# Minibinder design against Paenibacillus signal peptidase I

The target is signal peptidase I from Paenibacillus.

Target sequence: MQADLEAIRMVKHRVDHRGYIDLPSSGQSMYPLIRQGDLCRFVRCERQELAPGDIILFRSREGRLVGHRYLYTSRQGEESWLVCKGDSNVRHDAPIPYREVIGKLLWIKSARRMTLSTHYRARLLGRTFTRFPGCSRYVALYLRWKAKIL

Starting binder: MSEKEEKKEMKEEMFAALIIFFEEMLDDLIEFIEKKKKEDDDEETEEEIEELLDAMLKALAMMLEEANNL

Folding the sequences together gives this model.
């Protein structure tokens, strides 16, 4: 995983010094809001700027660069852990400390449109998947069926 | 905000999210049809379209059922 670690360090360095990074989305974990191949801008953020429902860029416990929805903070003793999940994933990610957060989503750009994170569609989906994380199972099921056909 | 008003807002939010989900699934269907127009196999394409439509409707029905039970 040495190459992955170096790539994540470069991403964090760019966000820290330029204030943002643009990354293409891979996979379907944030469907329906983010489609595979969409360009996503993540901006540097302070801890107090994070709110449940934000999509954040972070280093996962498995050492991967991940852009998923921040659901809530879980406290265990004196430690605070961010719980995140992909919108189409049934299970949440392994919780992470704030220091693994690199930035938060500002906008999504596809071939047809640009969607700000503050746009009504993004906010509505964010509230739904944050308040009803179980809805992800219907999205996951649809994506499984679609993959069998296509 | 009362418990009754909270449940009404939750249901309305889920219906609105269901509409957005449906719109994205329609985009999937349109993209599939456009891709298949470049292929000269109308019978197989019709079957694949019907299967994708069935998947879309099943997912919507399950989500709609959950929204109605709020």
């Amino acid at each position: 995983m040495q190459a992955d670690l170096e790539a994540i360090r470069m991403v964090k360095h760019r966000v820290d010094h330029r204030g943002y990074i643009d990354l293409p989305s891979s996979g379907q974990s944030m469907y329906p809001l983010i489609r595979q191949g969409d360009l996503c801008r993540f901006v540097r953020c302070e801890r107090q700027e994070l709110a449940p429902g934000d999509i954040i860029l972070f280093r996962s416990r498995e050492g991967r660069l991940v852009g998923h929805r921040y659901l809530y903070t879980s406290r265990q003793g004196e430690e605070s852990w961010l719980v995140c999940k992909g919108d189409s994933n049934v299970r949440h990610d392994a919780p992470i400390p704030y220091r693994e957060v690199i930035g938060k989503l500002l906008w999504i750009k596809s071939a047809r449109r640009m969607t700000l994170s503050t746009h009504y569609r993004a906010r509505l989906l964010g509230r739904t998947f944050t308040r009803f994380p179980g809805c992800s199972r219907y999205v996951a099921l649809y994506l499984r069926w679609k993959a069998k056909i296509l | 905000m009362s418990e009754k008003e909270e449940k009404k807002e939750m249901k309305e939010e889920m219906f609105a999210a269901l509409i957005i989900f449906f719109e994205e699934m329609l985009d999937d269907l349109i993209e599939f049809i456009e891709k298949k127009k470049k292929e000269d196999d109308d019978e197989e394409t019709e079957e694949e379209i019907e299967e994708l439509l069935d998947a879309m409707l099943k997912a919507l029905a399950m989500m709609l059922e959950e929204a109605n039970n709020l």

Every structure and binding effect described here is a computational prediction, not a measurement.

## The binder's second helix

Following E66S, the target is predicted to be bound as well as by the starting design, the initial incumbent. Glutamate in the binder's second helix forms a salt bridge with target R137 and a hydrogen bond with Y138. Serine gives up both but still touches Y138, which suggests that these polar links add little.

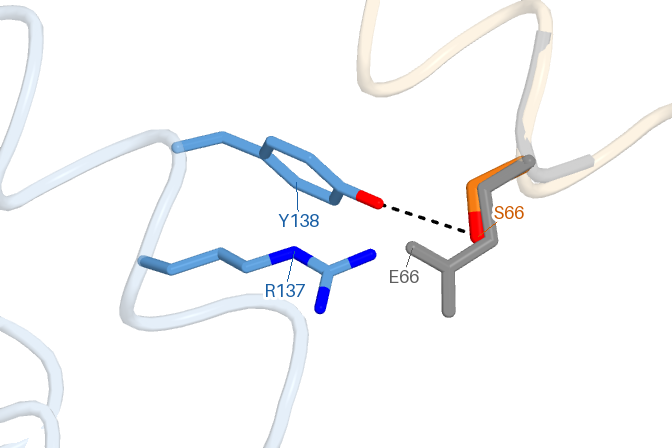
E66S beside target R137 and Y138, with the old side chain in gray, the new one in orange and target residues in blue. Here and below, any dashes link polar atoms that lie close in one sampled model; the description keeps to bonds found in a majority of the models.

With E48L introduced, the binder's predicted affinity holds steady. Earlier in the same helix, glutamate only grazes target I149, whereas leucine rests against it. The added nonpolar contact seems too modest to matter.

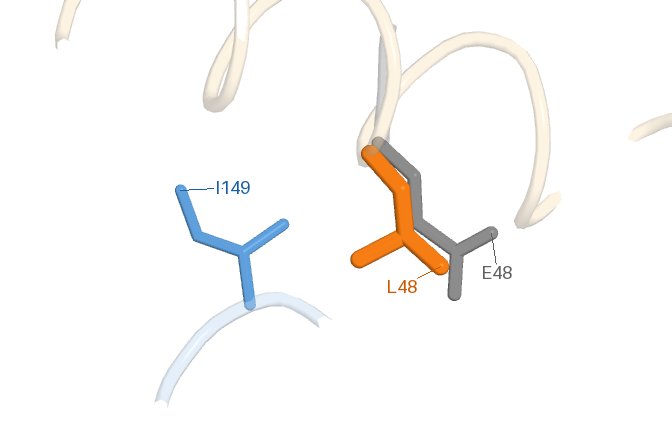
E48L beside target I149.

Engineered into the incumbent, M62V is expected to loosen binding. Methionine reaches across target Y138, L141 and W145, while the short, branched valine retains only Y138. Binder F32 picks up a contact with target I149, but this apparently cannot compensate for the lost hydrophobic coverage.

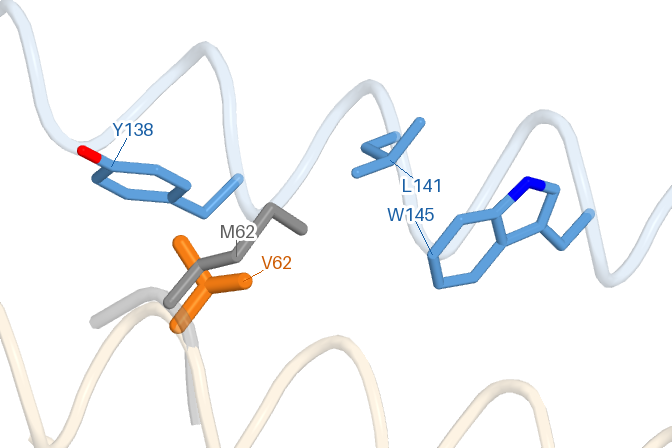
M62V with target Y138, L141 and W145.

Modelled binding after E66R remains comparable. Arginine still lies against target Y138, without the hydrogen bond to it or the salt bridge to R137. Since both removing and reversing the charge are tolerated, the position appears permissive.

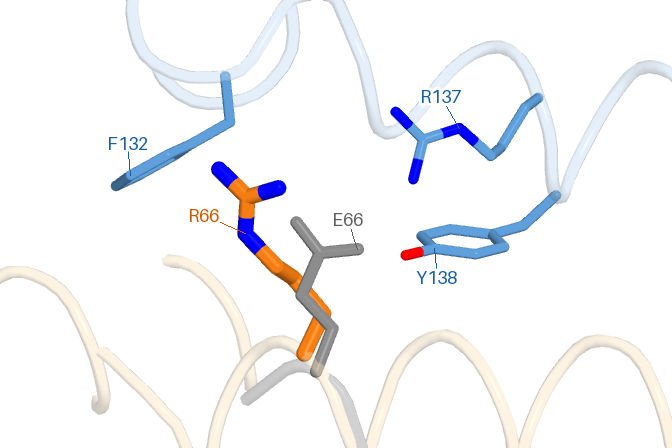
E66R with target F132, R137 and Y138.

## The first helix and its neighbours

For predicted binding, A16E is inconsequential. Glutamate in the binder's first helix keeps alanine's contact with target L124 and adds a hydrogen bond to Y120. An exposed hydrogen bond competes with water, which may be why it brings no clear gain.

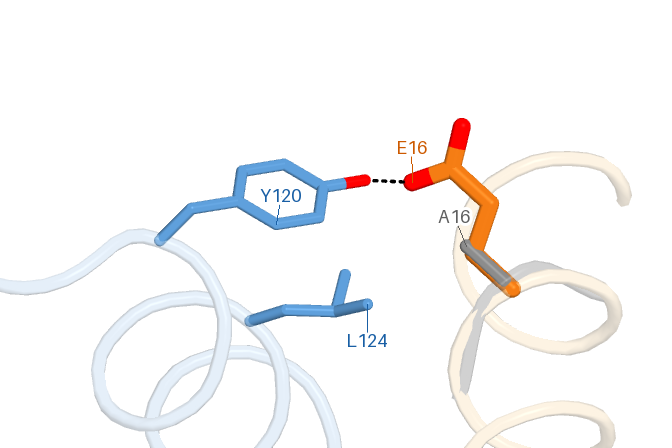
A16E beside target Y120 and L124.

The variant combining E13M, M25F and A59W has an estimated affinity far below the incumbent's. Beforehand, binder E13 pairs with target R127 and R131 and touches L124, M25 rests on Y142, and A59 sits at the fringe of Y138, Y142 and W145. The variant yields no reliable complex, so its contacts are unknown. Crowding by two new aromatic rings near Y142 is plausible, but no single change can be blamed.

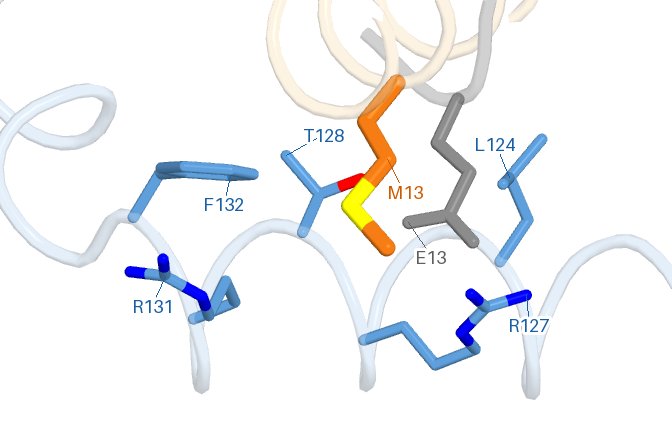
E13M with target L124, R127, T128, R131 and F132.

Following E13Y, F21I and D28L together, the target is predicted to be bound far more weakly. Besides removing binder E13's salt bridges, the variant shrinks F21, which nestles among target Y31, P32, V139 and Y142. It also replaces D28, which hydrogen-bonds to target Y31 and Y142 and pairs with R35 and K146. Leucine cannot supply those polar bonds, a possible cause, though the binder cannot be placed reliably enough to tell.

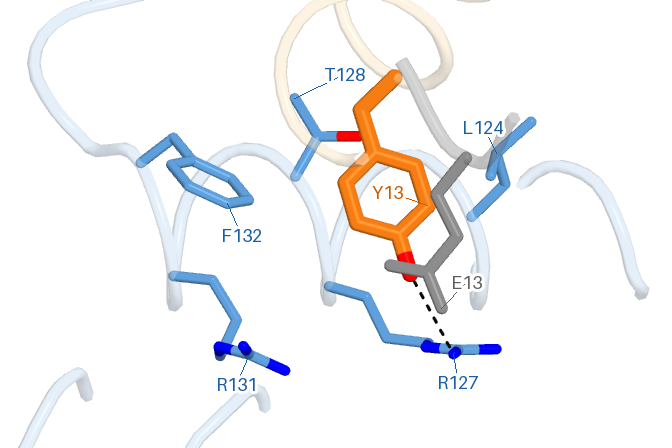
E13Y with target L124, R127, T128, R131 and F132.

With M10Q introduced, computed affinity stays level. Near the start of the first helix, glutamine preserves methionine's contact with target F132 and also touches R131. A fully nonpolar side chain seems unnecessary here.

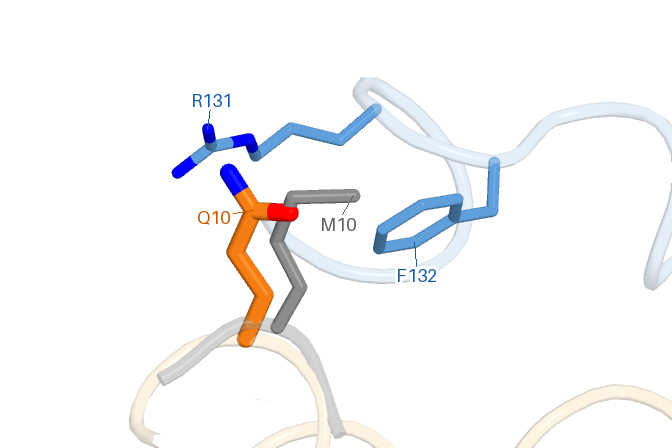
M10Q beside target R131 and F132.

## Around target I149 and Y142

Engineered into the incumbent, E48K is predicted to tighten binding, and this variant becomes the new incumbent. Where glutamate merely brushed target I149, lysine lies against it and hydrogen-bonds to its backbone. Leucine made side-chain contact without benefit, so the gain may come from the hydrogen bond or from placing a positive charge near the target's C-terminus. The bond is absent from later models that retain K48, so that part of the explanation is tentative.

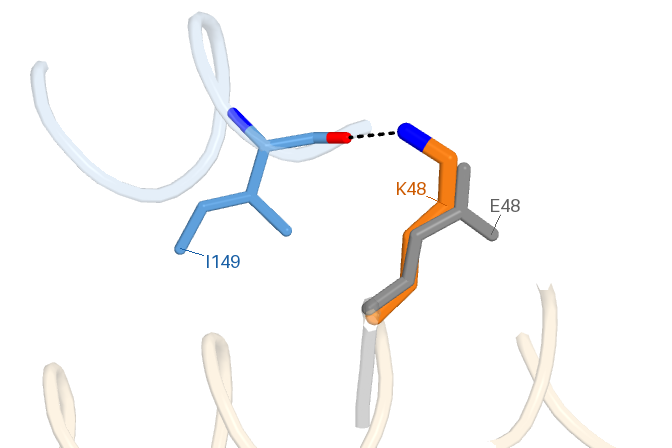
E48K beside target I149.

Predicted binding after F21L remains comparable to that of the new incumbent. Leucine, in the middle of the first helix, keeps target P32 and V139 but no longer reaches Y31 or Y142. A smaller hydrophobic residue appears sufficient for this pocket.

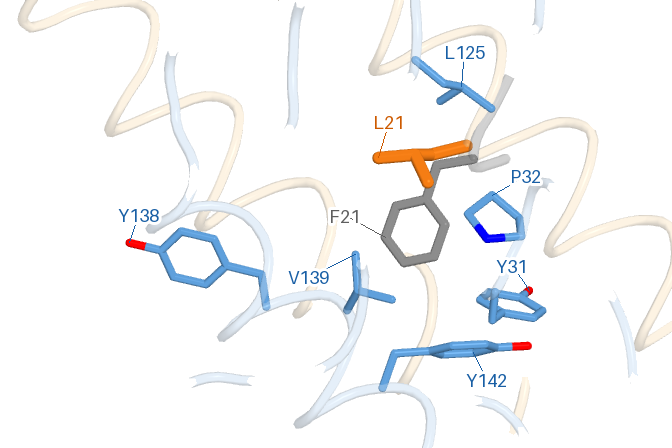
F21L among target Y31, P32, L125, Y138, V139 and Y142.

For modelled binding, L52F makes little difference. Phenylalanine in the second helix maintains leucine's contacts with target Y142 and K146 and extends to I149. Meanwhile binder F21 loses touch with target P32, so the gain and loss may offset each other.

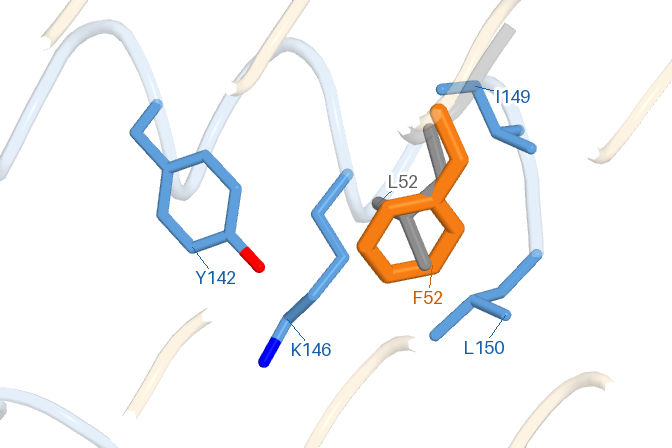
L52F with target Y142, K146, I149 and L150.

## Along the target's L124 to V139 surface

The M10E variant's affinity is estimated to be close to the incumbent's. Glutamate touches target F132 as methionine does, but forms no salt bridge with nearby R131. Negative charge at this position is tolerated without being rewarded in itself.

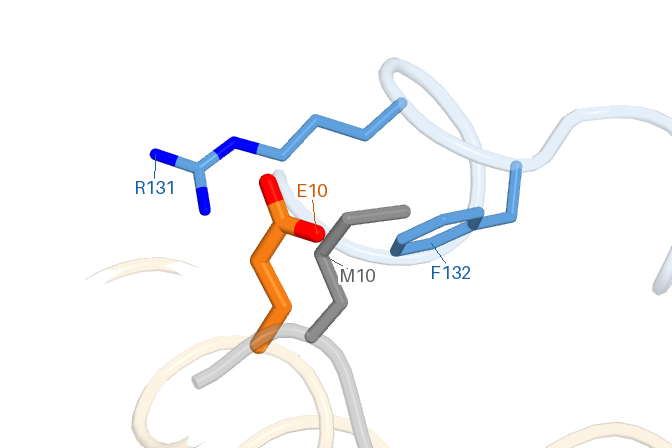
M10E beside target R131 and F132.

Following M10D, E13L and L70I together, the target is predicted to be bound better, and all three changes carry forward into the incumbent. Aspartate at binder position 10 keeps target F132 and forms a salt bridge with R131. Leucine at 13 trades glutamate's salt bridges to R127 and R131 for nonpolar contact with L124, R127 and T128. Isoleucine at the binder's tail touches F132, as leucine did. One reading is that L13 covers the helix surface while D10 takes over the pairing with R131, but no variant separates their contributions.

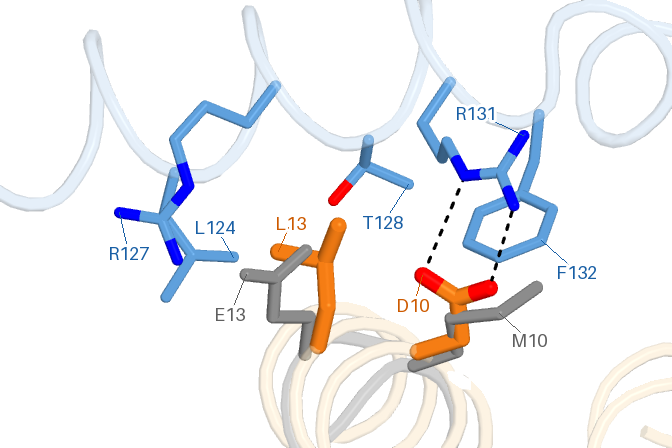
E13L and M10D with target L124, R127, T128, R131 and F132.

With F21E, F32I and A55T introduced, predicted affinity falls sharply. In the incumbent, binder F21 contacts target P32 and V139, binder F32 meets L150, and A55 lies against W145. No trustworthy arrangement emerges for the variant. Burying a charge in the nonpolar pocket at 21 is a likely cost, although the other two changes could also contribute.

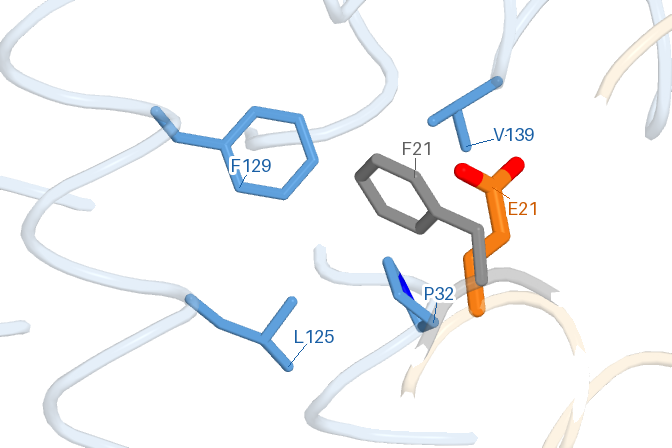
F21E with target P32, L125, F129 and V139.

Engineered into the incumbent, A17F is expected to preserve binding. Alanine in the first helix touches only target T128, while phenylalanine also reaches L125, F129 and C135. There is evidently room for a ring, but the contacts do not explain why filling it brings no gain.

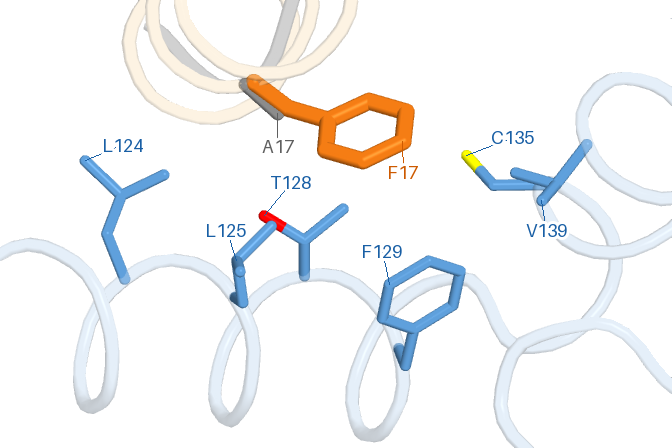
A17F among target L124, L125, T128, F129, C135 and V139.

## Around target Y31, R35 and Y142

Computed binding after F21L, D28Q and F32H deteriorates greatly. Leucine at 21 keeps target P32 and exchanges V139 for L125. Glutamine at 28 touches target Y31 and R35 but loses aspartate's hydrogen bonds to Y31 and Y142 and its salt bridges to R35 and K146. Histidine at 32 scarcely reaches L150. Binder L52 and M62 also lose target Y142 and W145, respectively, and new salt bridges from binder E31 do not rescue the variant. F21L alone was tolerated in an earlier incumbent, so suspicion falls on the other changes or on the combination.

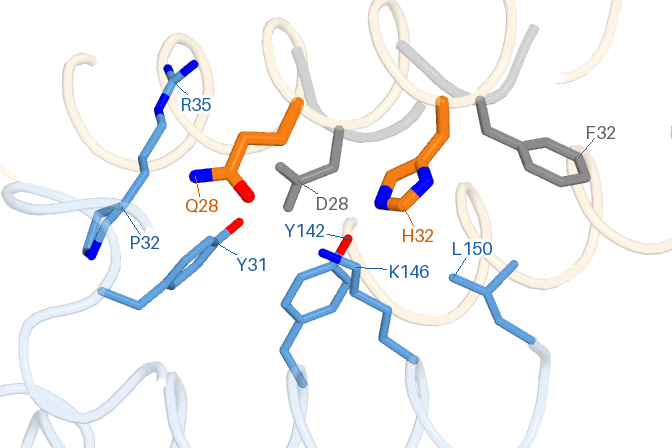
D28Q and F32H with target Y31, P32, R35, Y142, K146 and L150.

For predicted binding, M25I is severely harmful. Isoleucine in the first helix still touches target Y142, as methionine does, but binder M56 loses its contact with that ring. A new salt bridge joins binder D27 to target R112. Branching close to the backbone may disturb the fit around Y142, though these small contact differences hardly account for so large a drop.

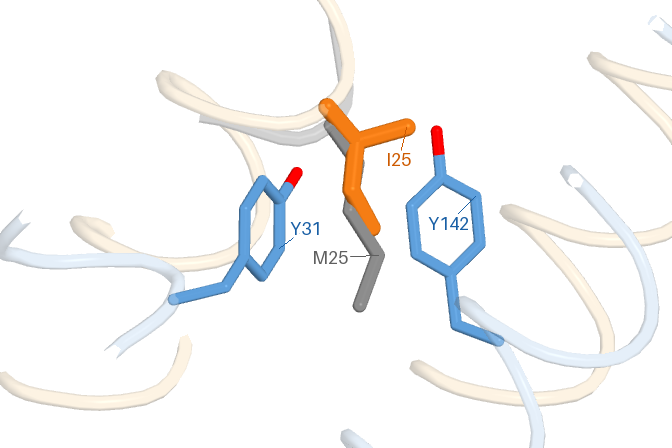
M25I beside target Y31 and Y142.

The variant combining E23Q, M25I and K48Q has an estimated affinity far lower than the incumbent's. Glutamine at 23 turns a salt bridge with target R121 into a hydrogen bond, while glutamine at 48 touches I149 and bonds to its backbone. I25 stays on target Y142, but binder M56 again loses that ring, and M62 loses W145. Because M25I alone causes a large predicted loss, this result says little about either glutamine.

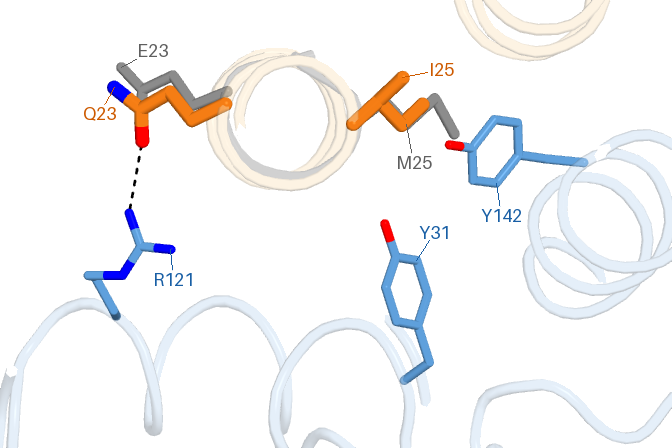
M25I and E23Q with target Y31, R121 and Y142.

Following E24I, L52E and I70L together, the target is predicted to be bound far worse. Isoleucine at 24 keeps target P32 but forfeits glutamate's salt bridges to R35 and R121 and its backbone hydrogen bond to R35. Glutamate at 52 stays against Y142 and K146 and adds a hydrogen bond to Y142, while binder D28 loses its hydrogen bond to that tyrosine. Leucine at 70 still meets F132. Disruption of the polar network is a reasonable explanation, but the changes cannot be judged individually.

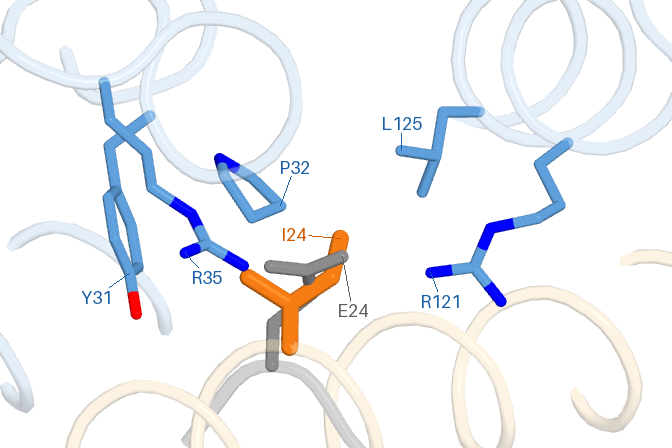
E24I with target Y31, P32, R35, R121 and L125.

## The overall best design and the target's preferences

The best design carries M10D, E13L, E48K and L70I. It is predicted to bind far better than the starting binder, and its interface is modelled with confidence.

Final binder: MSEKEEKKEDKELMFAALIIFFEEMLDDLIEFIEKKKKEDDDEETEEKIEELLDAMLKALAMMLEEANNI

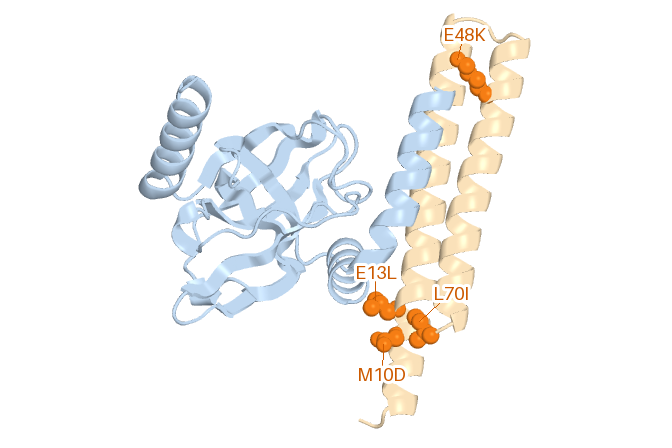
The final complex, with the target in pale blue, the binder in pale orange and side chains that differ from the start as orange spheres.

The predictions favor long, flexible hydrophobic side chains against the target's aromatic face: binder M25 at Y142, and M62 across Y138, L141 and W145. These positions have the clearest single-change evidence, and it argues against isoleucine at 25 and valine at 62. Binder position 21 accepts phenylalanine or leucine against target P32 and V139, and 52 accepts either against Y142 and K146.

Beside this core, the predictions favor keeping binder E24 and D28 acidic, facing target R35, R121, K146, Y31 and Y142. Every variant replacing either does badly, although each carries other changes. Similar caution applies to replacing binder F32, putting a charge at 21 or adding aromatic bulk at 25 and 59 together.

At the ends of the interface, the predictions favor lysine at binder position 48, beside target I149, and the combination of D10, L13 and I70 along target L124 to F132. The changes tried at binder positions 16, 17 and 66 leave predicted binding about the same, so extra contacts alone are a poor guide to improvement.